User: A tyrosine sits among the helices at the binding site of this target, a DUF4262 domain-containing protein from Lacipirellulaceae.

The target is: MSEDQEILEAVDRHGWQAINISDTDPPFMYTVGLTKTFKHPEAITIGLEPSTAQRLLSDFVEGLRMGLRFDCDGTSDHEVFASEVGFRRVDESQHPVFAGYAMSFCRLSNLSLDVVQVFWPDSHGKFPFEANCDESCYRLQPRLDIPLTASESQEFRWMDDL

The starting 64-residue minibinder is: RRRRSDLAALIAALQYILFELRFDGDRPRDELREFIQFALPDFRGVDITITTDDDGNFTIRIRR

Predicted structure:
Amino acid sequence: MSEDQEILEAVDRHGWQAINISDTDPPFMYTVGLTKTFKHPEAITIGLEPSTAQRLLSDFVEGLRMGLRFDCDGTSDHEVFASEVGFRRVDESQHPVFAGYAMSFCRLSNLSLDVVQVFWPDSHGKFPFEANCDESCYRLQPRLDIPLTASESQEFRWMDDL
Amino acid sequence: RRRRSDLAALIAALQYILFELRFDGDRPRDELREFIQFALPDFRGVDITITTDDDGNFTIRIRR
């Protein structure tokens, strides 16, 4: 009860909050509130240890406060982030599966949800959306810019009633 | 064999349950509650904790 109210207040106080899904394979973390505060897609990052993911998303928000935008596909250098990162717009079919809280928040706030996935590179600087990215790197980072497959859509059909 | 996708469905459902409990506790609780109870029976013994930190960030931890 009080935890839920604190989350609402955090968005009002800080302009955003993080939703962390931990101890799963892969873990993931995403923002809630950037749509309202910055008129910017929410950010999701997948496969990182929680403290690293939190730092990455905090850097993302600091970039927005500096007037930068990360809503186009591409990459960003080290000026804002600890290392180069990649961006891809998340397919709308993935929103209910990975960003349910943000989706619900936007519905309550009469906002349209968009999400950008922030990718981290392998030891050779390759991202999962590039050829020859190491298996350990791309296995931990499902491509959410690709629509759900027919099999996945059937598996998550129960969400149509939400 | 498809326990990964079943776990993904649980994770997705938990995000909606968390939001509904916060804003409008019962809606659409019946559909989600039944889904958890009957569609995902294989998650017996899964330890789920939900915490918030001092900055209001939310963590859903799922341990097998």

How do they meet?

Reply: The binder's first helix lies against that tyrosine, target Tyr101, while its second strand pairs with target Ala18 to Ser22. All structures and binding outcomes here are computed, not measured. Each mutant is built on and compared with the reference, the best binder so far.

User: What is the verdict on Y16F, F38R and P41A: tighter, looser or the same?

Reply: Much looser, by prediction, with no reliable placement. Binder Phe16 lacks the hydroxyl that can hydrogen-bond to target Pro96's backbone. Binder Phe38 and Pro41 have no lasting target contacts, so replacing them might disturb the fold instead.

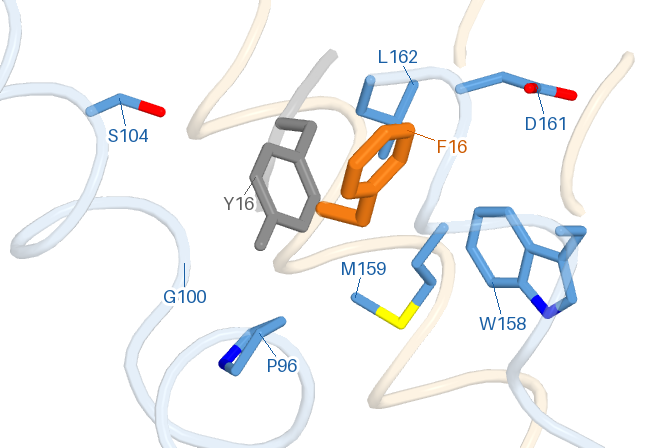
Y16F overlaid on the earlier pose near target Pro96 and Met159, with the old side chain gray, the new orange and target residues blue. Throughout, dashed lines are the polar contacts of just the one model drawn; only those that persist from model to model count as bonds in the text.

User: Do R4E, A12Y and R63Y improve or worsen binding?

Reply: They worsen predicted binding greatly, leaving no dependable pose. Binder Ala12 fits against target Val97 and Met159, where tyrosine may be too large. Binder Arg63's salt bridge to target Asp23 also becomes impossible.

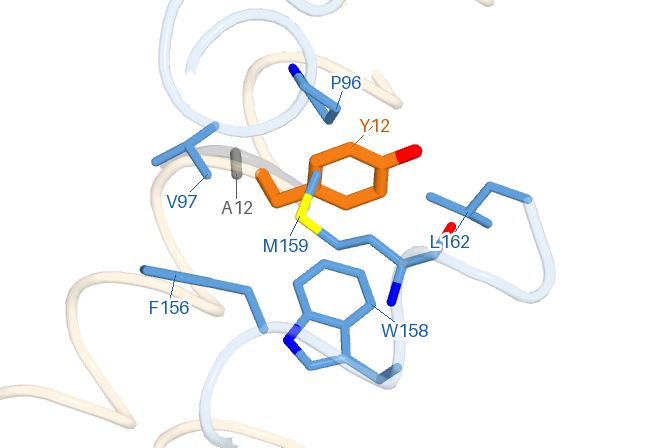
A12Y overlaid on the earlier pose near target Val97 and Met159.

User: What would you expect from R22L, T52I and F58V?

Reply: Probably stronger binding, so this becomes the reference. Binder position 22 gives up a hydrogen bond to target Tyr101, but Leu22 and Ile52 both reach target Ile7, plausibly forming a hydrophobic cluster. Binder Val58 keeps the strand pairing and the contact with target Ile19.

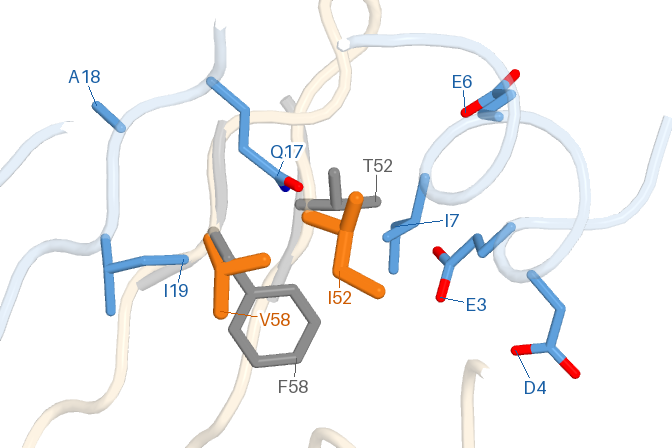
F58V and T52I near target Ile7 and Ile19.

User: Is binding gained or reduced with A9W, I60N and I62Y?

Reply: Sharply reduced in the model, which finds no convincing pose. Binder Ile60 and Ile62 rest on target Ile21 and Thr24 along the paired strand, which may not accommodate a polar asparagine or bulky tyrosine.

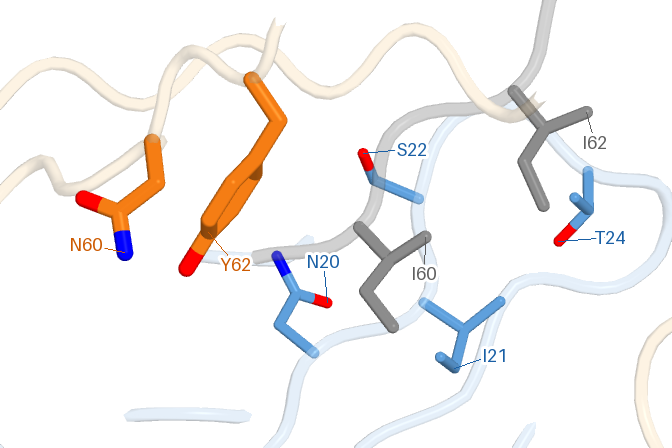
I60N and I62Y overlaid on the earlier pose near target Ile21 and Thr24.

User: How would you describe the impact of A9G, F23Y and I62L?

Reply: Negligible, most likely, so the reference stays. Binder position 9 only grazes the target either way, and Leu62 preserves isoleucine's contacts. Binder Tyr23 loses target Ile7 but retains Leu8 and Leu108.

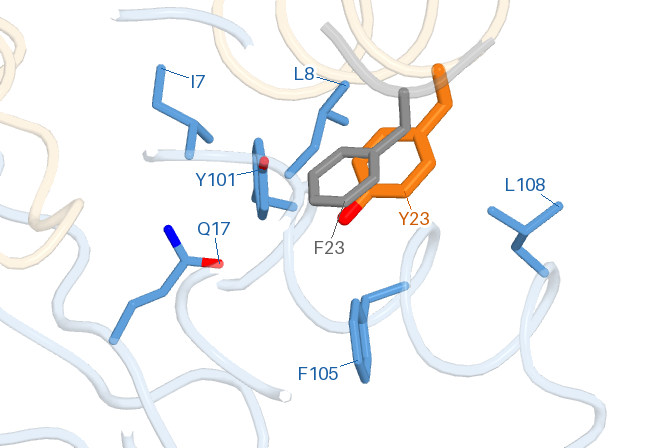
F23Y near target Ile7, Leu8 and Leu108.

User: Tighter, looser or the same with D24E, N57R and R61K?

Reply: Far looser, as modelled. Binder Glu24 gains a salt bridge to target Arg107, but position 57 loses its hydrogen bond to target Ala18 and position 61 its salt bridge to target Asp23. These strand losses may outweigh the gain.

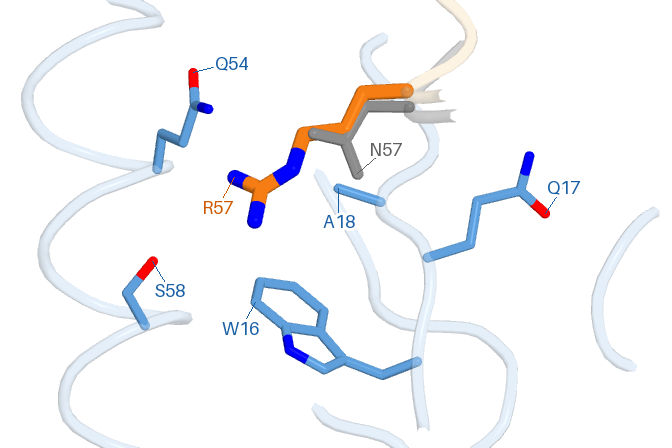
N57R near target Ala18 and Gln54.

User: Do I52F, N57H and V58M help or hurt?

Reply: They hurt predicted binding badly. The larger side chains touch more target residues, yet binder Leu18 loses target Tyr101 and binder Tyr16 its hydrogen bond to target Pro96. Added bulk perhaps displaces the helix.

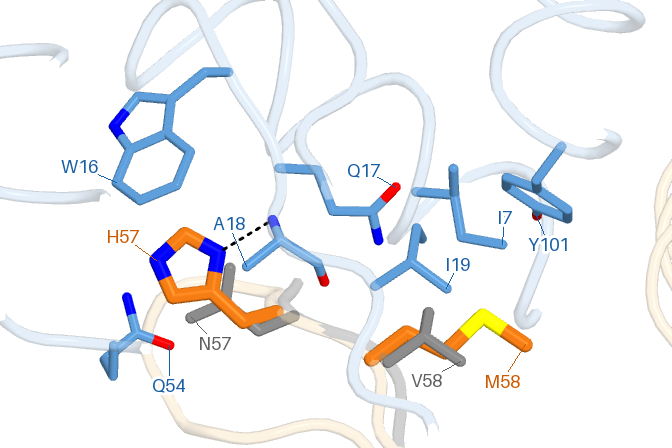
V58M and N57H near target Trp16, Ala18, Ile19 and Tyr101.

User: What should A13W, G56N and I62H do?

Reply: Probably weaken binding severely; no trustworthy pose emerges. Tryptophan may crowd target Trp158, which binder Ala13 touches. Binder Gly56 bonds through its backbone to target Gln17, and histidine puts a polar ring where binder Ile62 meets target Thr24.

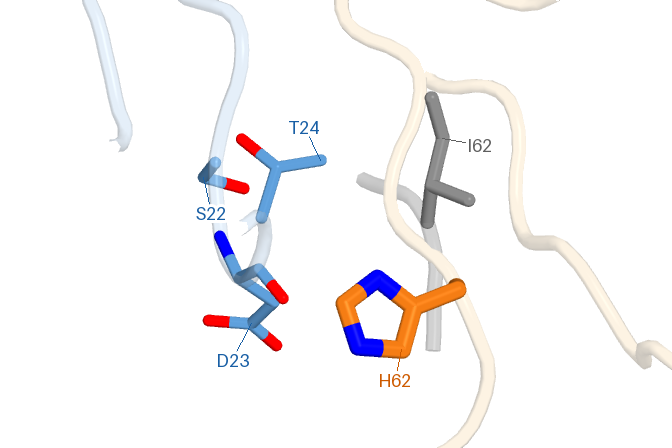
I62H overlaid on the earlier pose near target Ser22 and Thr24.

User: Is binding gained or lost with Y16N, L18N and F19S?

Reply: Lost to a large degree, by prediction, with no settled pose. Small polar groups replace the helix's hydrophobic face, probably uncovering target Pro96, Tyr101, Phe105 and Leu108.

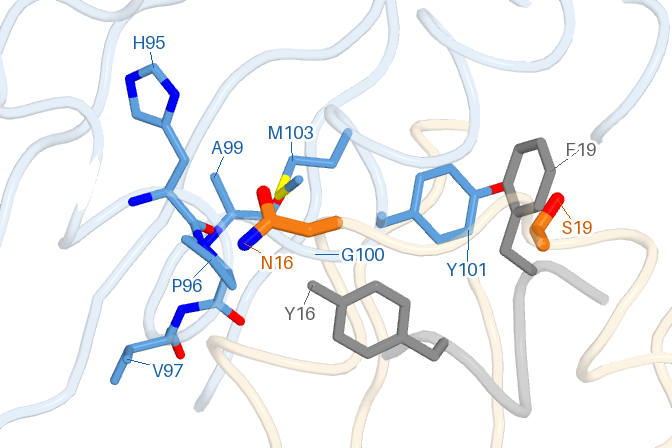
Y16N and F19S overlaid on the earlier pose near target Pro96 and Tyr101.

User: What is the impact of R29K, R61S and R63Y?

Reply: Strongly negative, most likely. The binder's salt bridges to target Asp23 disappear, and the pose moves. Binder Ser61 hydrogen-bonds to target Ser22, but binder Ile62 loses its backbone pairing there, suggesting the arginines help anchor the strand.

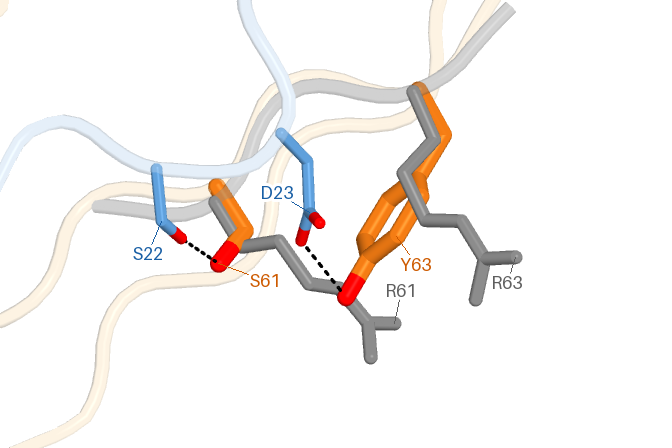
R61S and R63Y near target Ser22 and Asp23.

User: What is your verdict on A12S, L32Y and I62V?

Reply: Looser, according to the model. Binder Ser12 adds a hydrogen bond to target Pro96, Val62 keeps its contacts, and position 32 loses only a glancing touch. The contacts don't readily explain the decline.

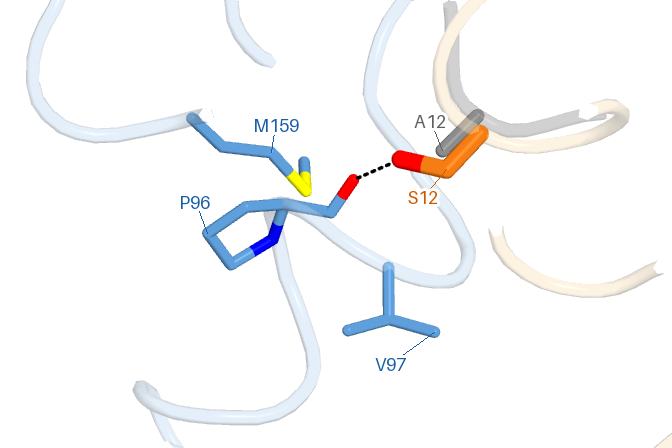
A12S near target Pro96, Val97 and Met159.

User: Do A9F, F23Y and D54L improve or worsen things?

Reply: Neither; the prediction looks neutral. Binder Phe9 rests on target Glu155 and Phe156, and Leu54 removes a negative charge near target Glu6, without net benefit. Binder Tyr23 again loses target Ile7.

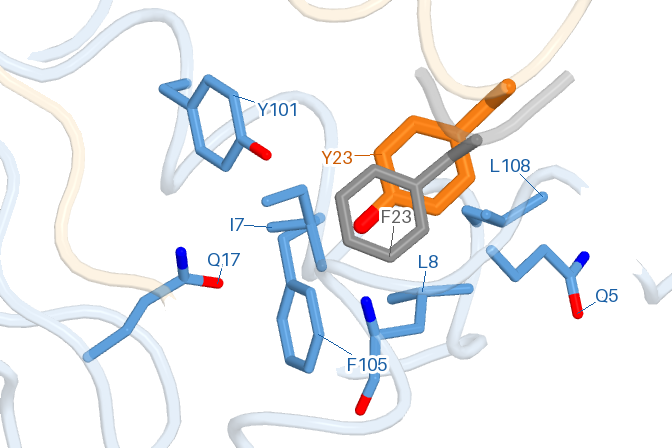
F23Y near target Ile7, Leu8 and Leu108.

User: What do you expect of A8M, A13N and L32G?

Reply: Probably much weaker binding. Binder Met8 reaches target Phe98, but position 13 leaves target Trp158, and binder Tyr16 loses target Met159 and its hydrogen bond to Pro96. Glycine may also destabilize the second helix.

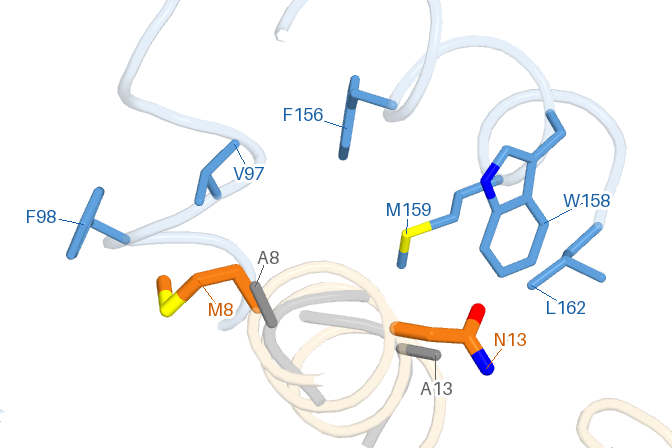
A8M and A13N near target Phe98, Trp158 and Met159.

User: Is binding gained or reduced with A12Y, L18Y and L22Y?

Reply: Greatly reduced, by prediction, with no credible placement. Tyrosines may overfill the spaces where these binder residues meet target Val97, Tyr101 and Ile7, respectively.

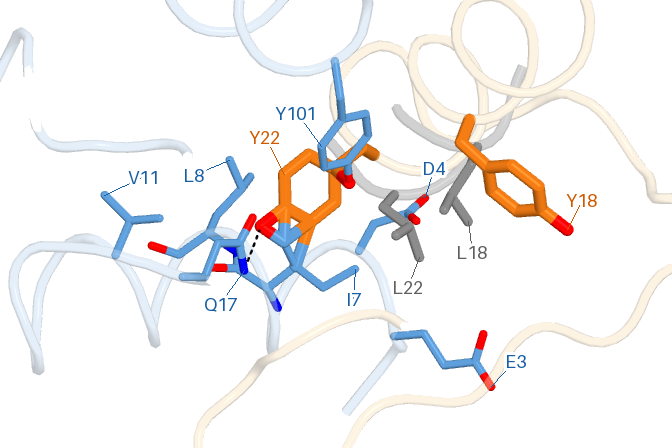
L22Y and L18Y near target Ile7 and Tyr101.

User: How would you describe the effect of L18A, F19L and I60H?

Reply: Very negative, most likely, and the pose is uncertain. Shrinking binder Leu18 and Phe19 could leave gaps around target Tyr101, while histidine is a polar substitute for binder Ile60 against target Ile21.

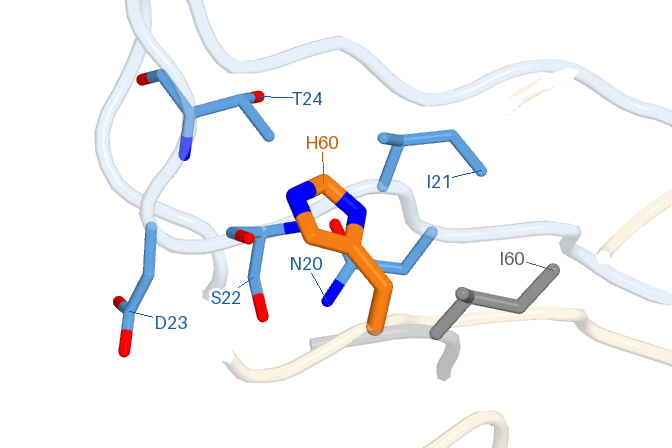
I60H overlaid on the earlier pose near target Asn20, Ile21 and Ser22.

User: Tighter, looser or the same with S5K, F19R and I62L?

Reply: Much looser in the model, with no reliable pose. I62L was tolerated earlier and binder Ser5 is peripheral, so suspicion falls on F19R, which brings charge to the patch around target Phe105 and Leu108.

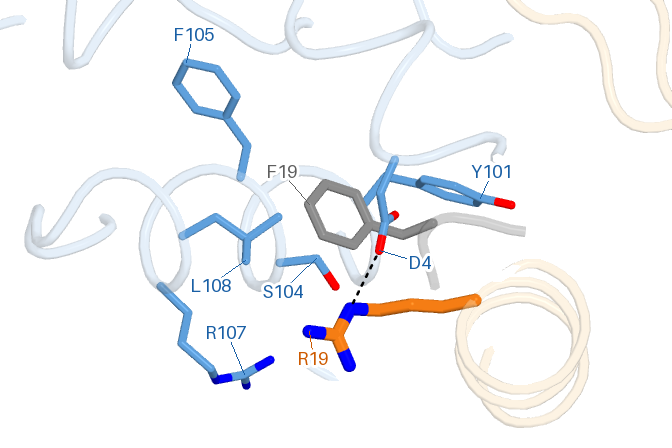
F19R near target Tyr101, Phe105 and Leu108.

User: Do I11K, F19H and F35W improve or worsen binding?

Reply: They worsen predicted binding markedly, and no firm pose appears. Lysine probably suits target Ile21 and Phe28 less than binder Ile11 does. Binder Phe19 is replaced again, and tryptophan at 35 might crowd target Trp158.

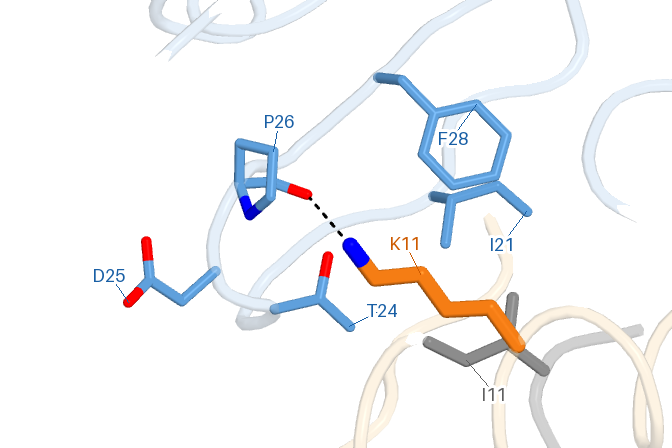
I11K near target Ile21, Thr24 and Phe28.

User: What would you expect from A8K, F23K and D55Y?

Reply: Probably stronger binding, making this the reference. Binder Lys8 lies against target Val97 and Phe156, presumably through its hydrocarbon stem, and Tyr55 settles on target His14. Binder Lys23 keeps only target Leu108. Binder Ile11, Ala12 and Gln15 gain contacts around target Pro96 and Val97, although binder Tyr16 loses its hydrogen bond there. No mutation can be credited alone.

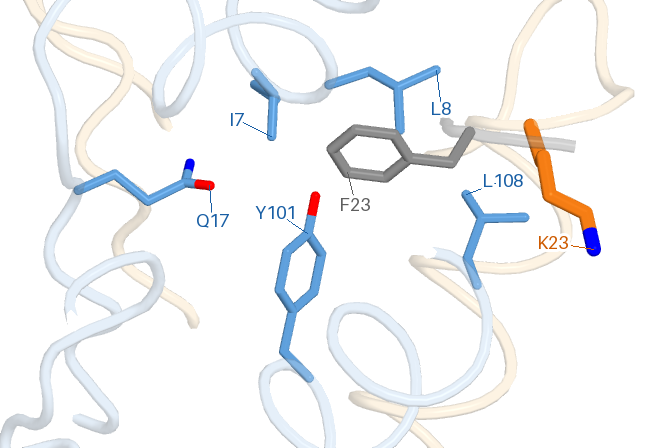
F23K near target Ile7, Leu8 and Leu108.

User: Which design is best overall?

Reply: That one, carrying R22L, T52I, F58V, A8K, F23K and D55Y. It has a confidently modelled interface and is predicted to bind far better than the start.

Its sequence is: RRRRSDLKALIAALQYILFELLKDGDRPRDELREFIQFALPDFRGVDITITIDDYGNVTIRIRR

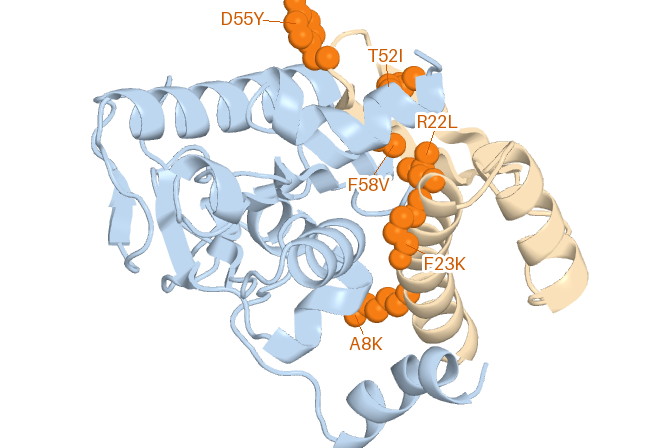
The final complex, with the target pale blue, the binder pale orange and side chains that differ from the start as orange spheres.

User: What does this target want from a binder?

Reply: The predictions favor a closely fitted helix beside a paired strand. On the binder's helix, they favor Ile11 against target Ile21 and Phe28, small residues at 12 and 13, Gln15 hydrogen-bonding to target Tyr30, Tyr16 against target Met159, and Phe19 across target Tyr101, Phe105 and Leu108. Medium aliphatic side chains at binder 22, 52 and 58 suit target Ile7.

Along the strand, they favor binder Asn57 bonding to target Ala18, Ile60 on target Ile21, isoleucine or leucine at 62, and arginines near target Asp23. Binder positions 9 and 23 accept more variety, and Lys8 and Tyr55 accompany a predicted gain.

They disfavor polar replacements at binder 11, 19 and 60, bulky rings at 12, 13 and 62, and losing the salt bridges to target Asp23. Since mutations come in groups, each preference remains an inference.